Biochemist: The target is N-acetylglucosamine kinase from Sphingobacteriaceae, possibly a single domain of it: MVSNALTTVFRNAFIDVENDAIGSAYATCGNDKGFTCVLGSGSNIAFFDGTSVQYGNQGLGFILGNEGSGAWFGKELVTSFLYGTMPAGLRKAFKEEYKVDKEVIIENVYQRPMPNIYLSSFAPFMEQRRNDPFIEELLSSGLDKFVVTHLLPYADHRKYPCHFVGSIAWHFKDVITAVCKKHHITVGKILARPIGELMEYIQRSGGIQA

The starting antibody Fv, numbered sequentially along each chain, is: VH: QVQLQESGAEVMKPGASVKISCKATGYTNNDDFTEWVKQRPGHGLEWIGEIAIEYGVAYYNEKFKGKATFTADTSSNTAYMQLSSLTSEDSAVYYCAREELETEYWGQGTTLTVSS VL: DIELTQSPATLSVTPGDSVSLSCRASQSIRNYLHWYQQKSHESPRLLIKYANSLESGIPSRFSGSGSGTDFTLSINSVETEDFGMYFCQQFYGSSLTFGGGTKLEIK

The two are predicted to dock like this:
């Protein structure tokens, strides 16, 4: 019994948590209804009805979508850098920190594998400069875009708590909370990595040994 | 020879506008930003903002928004700064600066005197 | 804005002395700091890039150290041409800011 149930939950937690995992739903919602938002290298949302996840028909990938994700913010940082719309101090710091120019960036985005991972690698720049006005506006607008694009289309978006999982969610939880308050959304849990909360869920469910 | 040549000293009345030029010669790269810096006697250096001549994209220190306006002429490799609604606080030396191949060059400075 | 506080405001020395000039940032700026020299009636001149990298053509008696919030410009054996103003500048945040400067003058 323990091996089968635990293996299924662990397998789901390790494989699916970043995107659409039922493990993310258990780690955040527990047995209750709610929304589970993933904000890591990519972004996604699902509704949990207490037993299964229900996915919207949204999701355009990192090129067209993934709003509010590390890859999405990375794209915004890189484009503002290359178009010269990034403020001067940030532009000089960005160039020094990453040692990039147009040729290097174009090669990594269009000619090398895993451009979504490359783009998301720029997200730590924002964390380091959390209080900078440009970074604050970028974070606010990007996380607002996620909420408006993916959460608000659910008719019940105010009826249930909205939980968040992932590195973007964790490091910018103050921004998420402010955006959600603006839209009258009840914020639930905000987790960096759901594995610890998932283990607690398994233990609370009984009959499963830690 | 790489250099930045600024326009000559200006004496202006309060309320007027002035346009200061910064002509770059000997540059091989037009991607870099031209920086503008203000220096009043006894007040050190203040960054006004910057412009990329090739793109015409400008950034302003918030303190100087509405005061300074940057433009550029790509064909002459010249950046311009216009200062509007001049007051005695605008009396200063104005420098431009620009990098070429990891070396930073400065103009000679333009002295602006605003007197009633 | 990130404030840079330079000390001392004035430093009087005899040629041959070795000196240190301080720049402190109001928050961590890592190594995103430049040092400038400005002699009387001249344009500023970049001395040190990124806290500790000597600009091309600058004498080796100049050096920079520090990171985070505390930075030091050192001049080993001051020469007569070194008298003038010294400014630090940060580029960690959106706006570039300068310190108030240190005047190095002959005693």
């Amino acid at each position: 019994m323990v091996s089968n149930a635990l293996t299924t939950v662990f397998r789901n937690a390790f494989i699916d948590v970043e995107n659409d995992a039922i493990g993310s739903a258990y780690a955040t919602c527990g047995n209750d209804k709610g929304f589970t938002c993933v904000l890591g290298s990519g972004s996604n949302i699902a509704f949990f009805d207490g037993t299964s996840v229900q996915y919207g028909n949204q999701g355009l990938g990192f090129i067209l979508g993934n709003e509010g994700s590390g890859a999405w913010f990375g794209k915004e940082l890189v484009t503002s850098f290359l178009y010269g719309t990034m403020p001067a101090g940030l532009r000089k710091a960005f160039k020094e920190e990453y040692k990039v120019d147009k040729e290097v960036i174009i090669e990594n985005v269009y000619q090398r594998p895993m451009p979504n991972i490359y783009l998301s690698s720029f997200a730590p720049f924002m964390e380091q400069r959390r209080n900078d006005p440009f970074i604050e506006e970028l974070l606010s607008s990007g996380l607002d875009k996620f909420v408006v694009t993916h959460l608000l289309p659910y008719a019940d978006h105010r009826k249930y708590p909205c939980h968040f999982v992932g590195s973007i969610a964790w490091h910018f939880k103050d921004v998420i909370t402010a955006v959600c308050k603006k839209h009258h959304i009840t914020v639930g849990k905000i987790l960096a990595r759901p594995i610890g909360e998932l283990m607690e869920y398994i233990q609370r469910s009984g009959g499963i040994q830690a | 020879q790489v250099q930045l040549q600024e326009s000559g000293a200006e004496v202006m009345k309060p309320g007027a506008s002035v346009k200061i030029s910064c002509k770059a010669t000997g540059y091989t790269n037009n991607d870099d930003f031209t920086e503008w810096v203000k220096q009043r006697p006894g007040h050190g250096l203040e960054w006004i903002g910057e412009i990329a001549i090739e793109y015409g994209v400008a950034y302003y220190n918030e303190k100087f928004k509405g005061k300074a306006t940057f433009t550029a002429d790509t064909s002459s490799n010249t950046a311009y700064m216009q200062l509007s609604s001049l007051t005695s606080e605008d009396s200063a030396v104005y420098y431009c600066a620009r990098e070429e191949l990891e070396t930073e060059y400065w103009g000679q400075g333009t002295t602006l005197t605003v007197s009633s | 804005d990130i404030e840079l506080t330079q000390s001392p405001a004035t430093l009087s020395v005899t040629p041959g002395d070795s000196v240190s000039l301080s720049c402190r940032a109001s928050q961590s700026i890592r190594n995103y700091l430049h040092w400038y020299q400005q002699k009387s009636h001249e344009s500023p001149r970049l001395l040190i890039k990124y806290a500790n990298s000597l600009e091309s053509g600058i004498p080796s008696r100049f050096s920079g150290s520090g990171s985070g919030t505390d930075f030091t410009l050192s001049i080993n054996s001051v020469e007569t041409e070194d008298f003038g103003m010294y400014f630090c500048q940060q580029f960690y945040g959106s706006s570039l800011t300068f310190g108030g400067g240190t005047k190095l003058e002959i005693k």

Structural biologist: The structures and binding effects here are all model predictions, so experiments might show something different.

Biochemist: How does heavy-chain E35I + light-chain R30L + F91L + Y92R fare?

Structural biologist: It underperforms in silico, and the starting design remains the parent sequence. Originally, heavy-chain E35 and light-chain R30 form salt bridges with target K92 and E97, respectively. Light-chain F91 rests on target K92 and A93, while light-chain Y92 hydrogen-bonds to target Q128 and R129. The candidate cannot be placed reliably on the target. Removing charge pairs may hurt, but no mutation can be singled out.

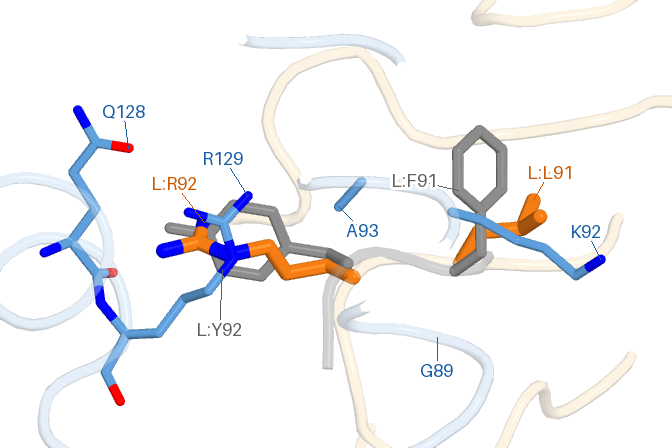
Light-chain F91L + Y92R overlaid on the parent pose near target K92, A93, Q128 and R129, with old side chains gray, new ones orange and target residues blue. Dashes in these pictures mark polar contacts in a single prediction; the text goes by what most predictions agree on, which may be fewer bonds.

Biochemist: What about light-chain L96Q, in CDR-L3?

Structural biologist: The calculation strongly favors it, making it the parent sequence. Leucine lies against target A88 and K92, whereas glutamine only grazes A88 and G89. Heavy-chain E50 gains a hydrogen bond to the target A88 backbone, heavy-chain W47 leaves A88, and heavy-chain F33 moves from target G84 and R91 to P87 and A88. The benefit may come from letting these neighbors settle differently.

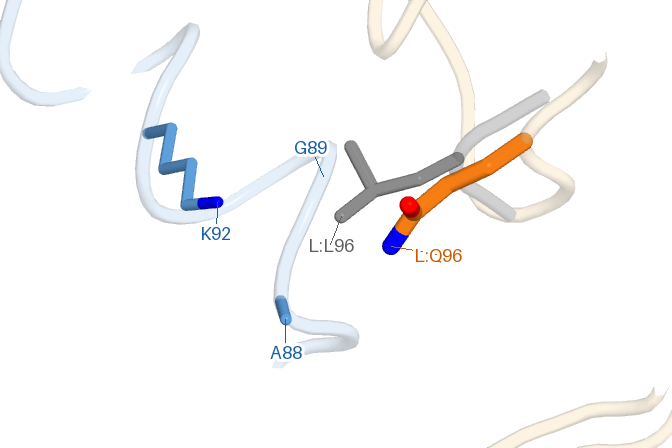
Light-chain L96Q beside target A88, G89 and K92.

Biochemist: And heavy-chain Y55L + light-chain Y92A?

Structural biologist: That candidate is about level with the parent sequence and is not kept. Heavy-chain residue 55 trades contact with target T85 for G84. Light-chain A92 loses the tyrosine's packing against target R129 and its hydrogen bond to the Q128 backbone. Its own backbone still bonds to R129, which may explain why so small a side chain is tolerated.

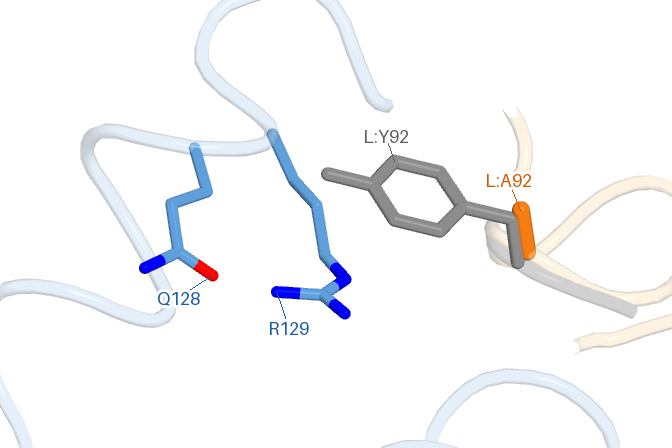
Light-chain Y92A with target Q128 and R129.

Biochemist: What does heavy-chain Y55R do in CDR-H2?

Structural biologist: It outperforms in silico and is carried forward. Tyrosine contacts target T85, while arginine lies against both T85 and Y83. No salt bridge appears, so the reach of the long, flexible side chain is a likelier explanation than its charge.

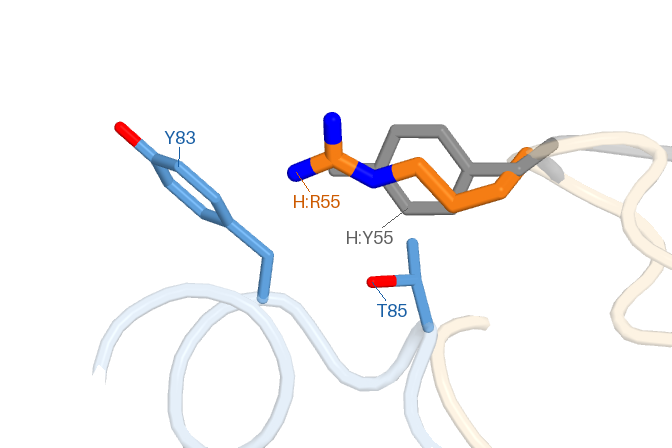
Heavy-chain Y55R next to target Y83 and T85.

Biochemist: How about light-chain Y32N + Y92F?

Structural biologist: The pair is favored by the calculation, and both mutations join the parent sequence. In CDR-L1, Y32 contacts target A93 and E96 and hydrogen-bonds to E97. The smaller asparagine keeps A93 and bonds to target R129 instead, while light-chain N31 picks up E96. In CDR-L3, phenylalanine preserves the packing and backbone hydrogen bond with target R129 and adds contact with Q128. The hydroxyl there seems dispensable, though either mutation could supply the gain.

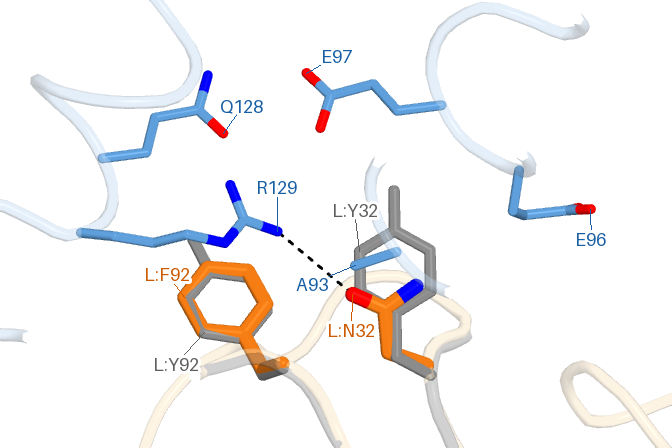
Light-chain Y32N + Y92F among target A93, E96, E97, Q128 and R129.

Biochemist: What happens with light-chain R30Y + F91H + F92Y + S94F?

Structural biologist: It is heavily disfavored by the calculation, so the parent sequence stands. Before mutation, light-chain R30 pairs with target E97, light-chain F91 and F92 cover target G89, K92, Q128 and R129, and light-chain S94 hydrogen-bonds to target D132. No dependable pose emerges afterward. Tyrosine cannot replace arginine's charge, nor phenylalanine serine's hydroxyl, so those changes are plausible causes, but neither is isolated.

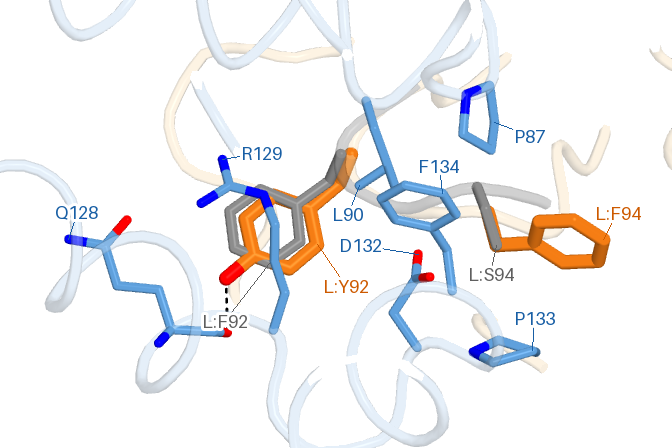
Light-chain F92Y + S94F near target P87, L90, Q128, R129 and D132.

Biochemist: And heavy-chain F33A, in CDR-H1?

Structural biologist: The prediction is essentially unchanged, and phenylalanine stays. Its ring spans target M86, P87 and A88, whereas alanine hardly reaches A88. Heavy-chain E35 gains contact with A88 and a salt bridge to target K92. That may offset both the missing ring and other losses, including a hydrogen bond from heavy-chain R55 to the target Y83 backbone.

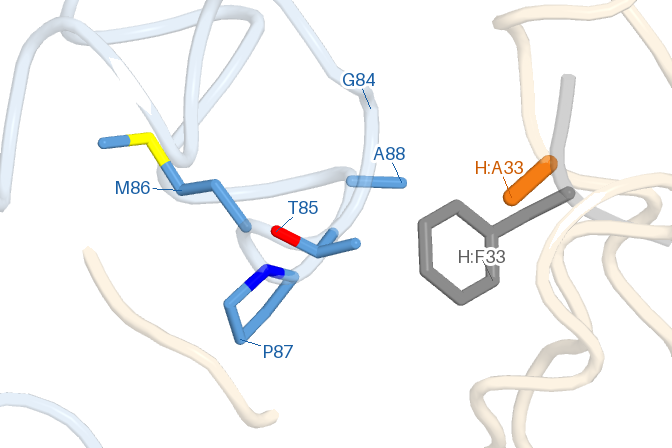
Heavy-chain F33A alongside target residues G84 through A88.

Biochemist: Where does heavy-chain D31N + light-chain S94N land?

Structural biologist: It underperforms in silico, and neither mutation is kept. Heavy-chain residue 31 only brushes target G84 in either form, although neighboring heavy-chain D32 loses its salt bridge to target R91. Light-chain N94 retains the backbone hydrogen bond to target D132 but loses serine's side-chain bond to it, along with packing against target P87 and L90. Serine may fit this spot better, though the two mutations' effects cannot be separated.

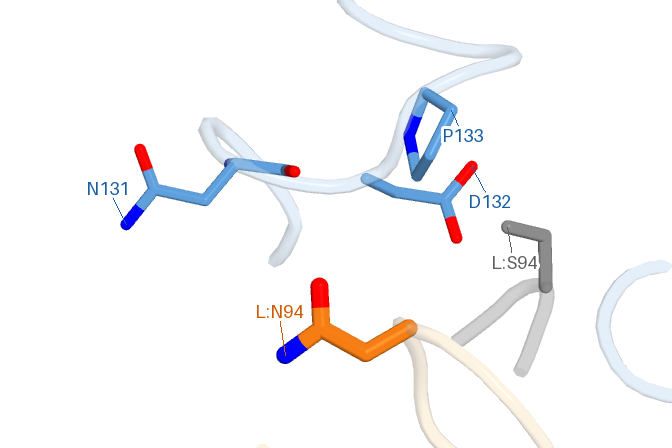
Light-chain S94N near target N131, D132 and P133, with the old binder overlaid on the new pose.

Biochemist: What about heavy-chain E102D, in CDR-H3?

Structural biologist: It makes no clear difference in silico, so glutamate remains. Glutamate has no consistent target contact in this parent sequence, and the shorter aspartate only skims target K95. Heavy-chain R55 also loses contact with target T85. Keeping the same charge at a lightly engaged position plausibly changes little.

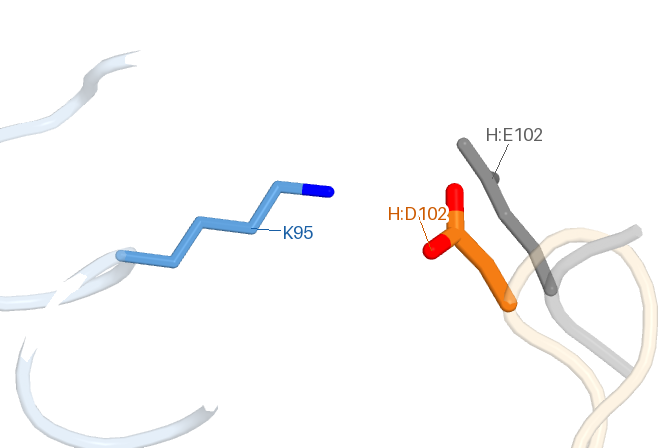
Heavy-chain E102D with target K95.

Biochemist: How does heavy-chain A52I do in CDR-H2?

Structural biologist: It roughly ties with the parent sequence and is set aside. Alanine makes no lasting contact, and isoleucine just reaches target G84 and T85. Meanwhile, heavy-chain R55 and V57 lose their packing against target Y83 and T85, respectively. The extra bulk seems only to redistribute contact along this stretch.

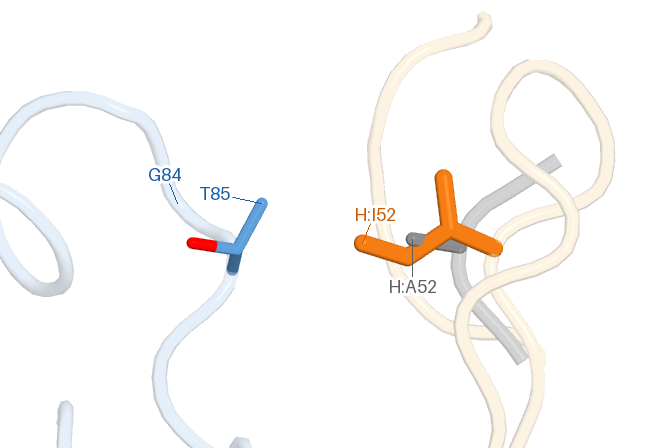
Heavy-chain A52I beside target G84 and T85.

Biochemist: And light-chain Y50L, in CDR-L2?

Structural biologist: It underperforms by a wide margin in silico, so tyrosine is retained. The ring lies against target K92 and E96, but leucine keeps only E96, and the pose shifts. Heavy-chain F33 slides from target M86 and A88 to G84 and R91. Heavy-chain D32 loses its salt bridge to target R91, although heavy-chain E35 gains one to K92. I infer that a broad ring against those long, charged side chains helps set the antibody's orientation.

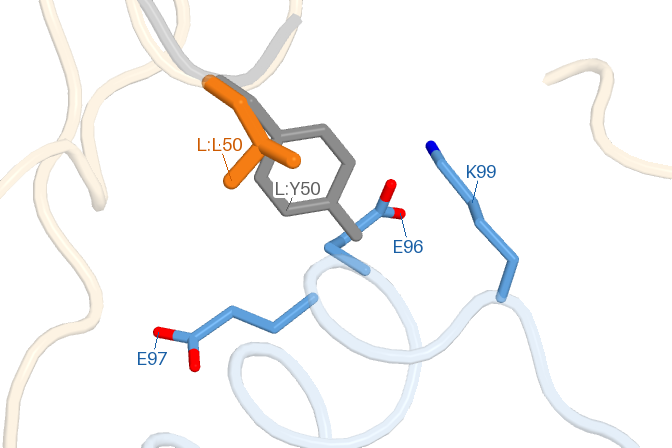
Light-chain Y50L near target E96, E97 and K99, with the old binder overlaid on the new pose.

Biochemist: What comes of heavy-chain D31N + light-chain R30K + G93T + S95P?

Structural biologist: This candidate is favored by the calculation and becomes the parent sequence. Light-chain K30 packs less than arginine but preserves the salt bridge to target E97 and the hydrogen bond to Q128. Light-chain T93 rests against target R129 and D132, where glycine offers only glancing contact. Light-chain P95 has no steady contact, whereas serine grazes target D132, and heavy-chain residue 31 still just brushes target G84. Nearby, light-chain F91 gains target A93, while light-chain S94 loses P87 and L90. Threonine's added surface could help, as could proline stiffening CDR-L3, but the credit belongs to the set.

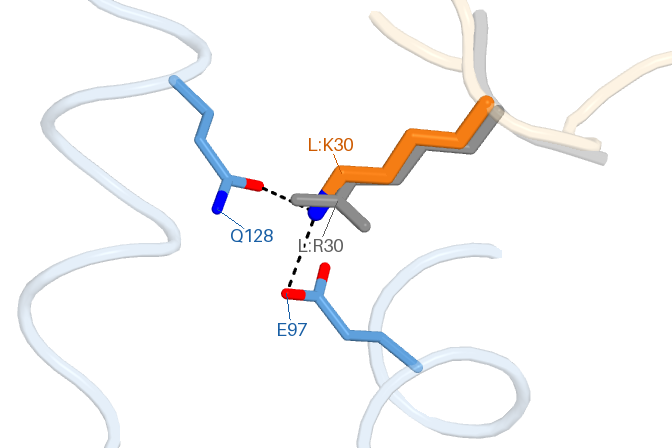
Light-chain R30K with target E97 and Q128.

Biochemist: What does light-chain T93K do?

Structural biologist: The calculation has no real preference, so threonine stays. Lysine keeps the packing against target R129 and D132 and adds a hydrogen bond to the target R130 backbone. It forms no salt bridge with D132, and the packing the two residues share may be what matters.

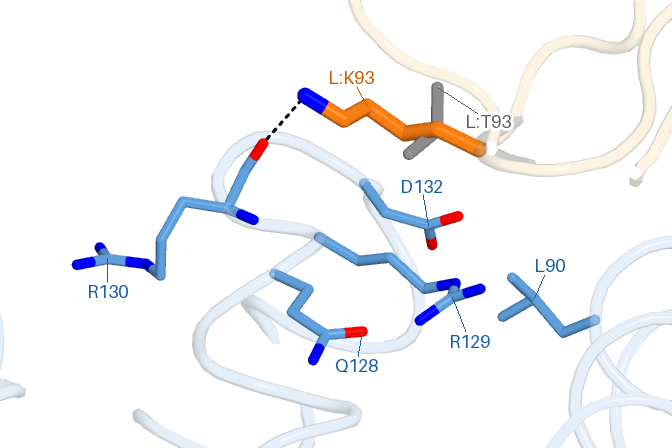
Light-chain T93K among target R129, R130 and D132.

Biochemist: And heavy-chain V57T, in CDR-H2?

Structural biologist: It performs about the same in silico and is not adopted. Valine sits against target T85, while the similarly shaped but more polar threonine makes only faint contact. That packing appears to contribute little.

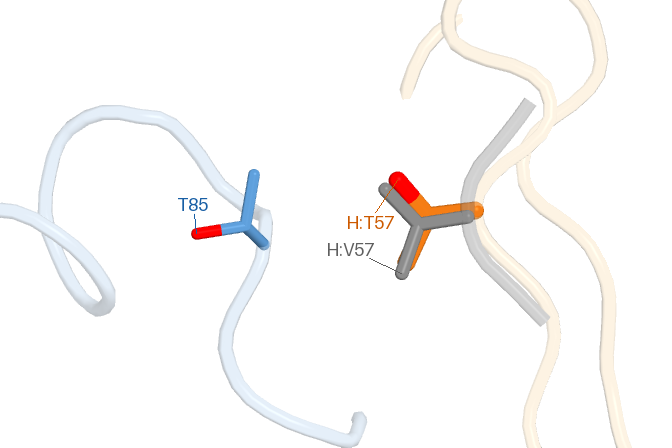
Heavy-chain V57T next to target T85.

Biochemist: Which design comes out best overall?

Structural biologist: The one carrying heavy-chain D31N + Y55R and light-chain R30K + Y32N + Y92F + G93T + S95P + L96Q. It far outperforms the starting design in silico, with a confidently predicted interface: VH: QVQLQESGAEVMKPGASVKISCKATGYTNNNDFTEWVKQRPGHGLEWIGEIAIERGVAYYNEKFKGKATFTADTSSNTAYMQLSSLTSEDSAVYYCAREELETEYWGQGTTLTVSS VL: DIELTQSPATLSVTPGDSVSLSCRASQSIKNNLHWYQQKSHESPRLLIKYANSLESGIPSRFSGSGSGTDFTLSINSVETEDFGMYFCQQFFTSPQTFGGGTKLEIK

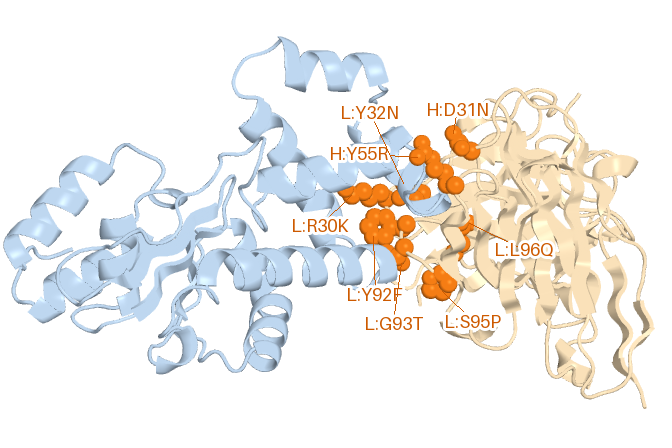
The whole final complex, with the target pale blue, the binder pale orange and side chains that differ from the start as orange spheres.

Biochemist: So what does this target want from a binder?

Structural biologist: Along the target helix bearing K92, A93 and E96, the predictions favor an aromatic ring at light-chain Y50, accompanied by light-chain F91, N31 and N32. They also prefer glutamine to leucine at light-chain 96, and arginine at heavy-chain 55 to reach target Y83 and T85. The choices at 50, 96 and 55 rest on single mutations, making them the clearest lessons.

Combined mutations suggest, less firmly, a positive charge at light-chain 30 for target E97, light-chain F92 and T93 against target R129, and a small hydroxyl at light-chain 94 for target D132. Heavy-chain F33, E50 and Y59 cover target T85 through A88, although F33 tolerates alanine and the other two are untested.

The predictions argue against leucine at light-chain 50 and, more tentatively, against removing the charge at light-chain 30 or enlarging light-chain 94. An extra contact alone does not ensure better predicted binding, so each mutation is best judged together with what its neighbors gain and lose.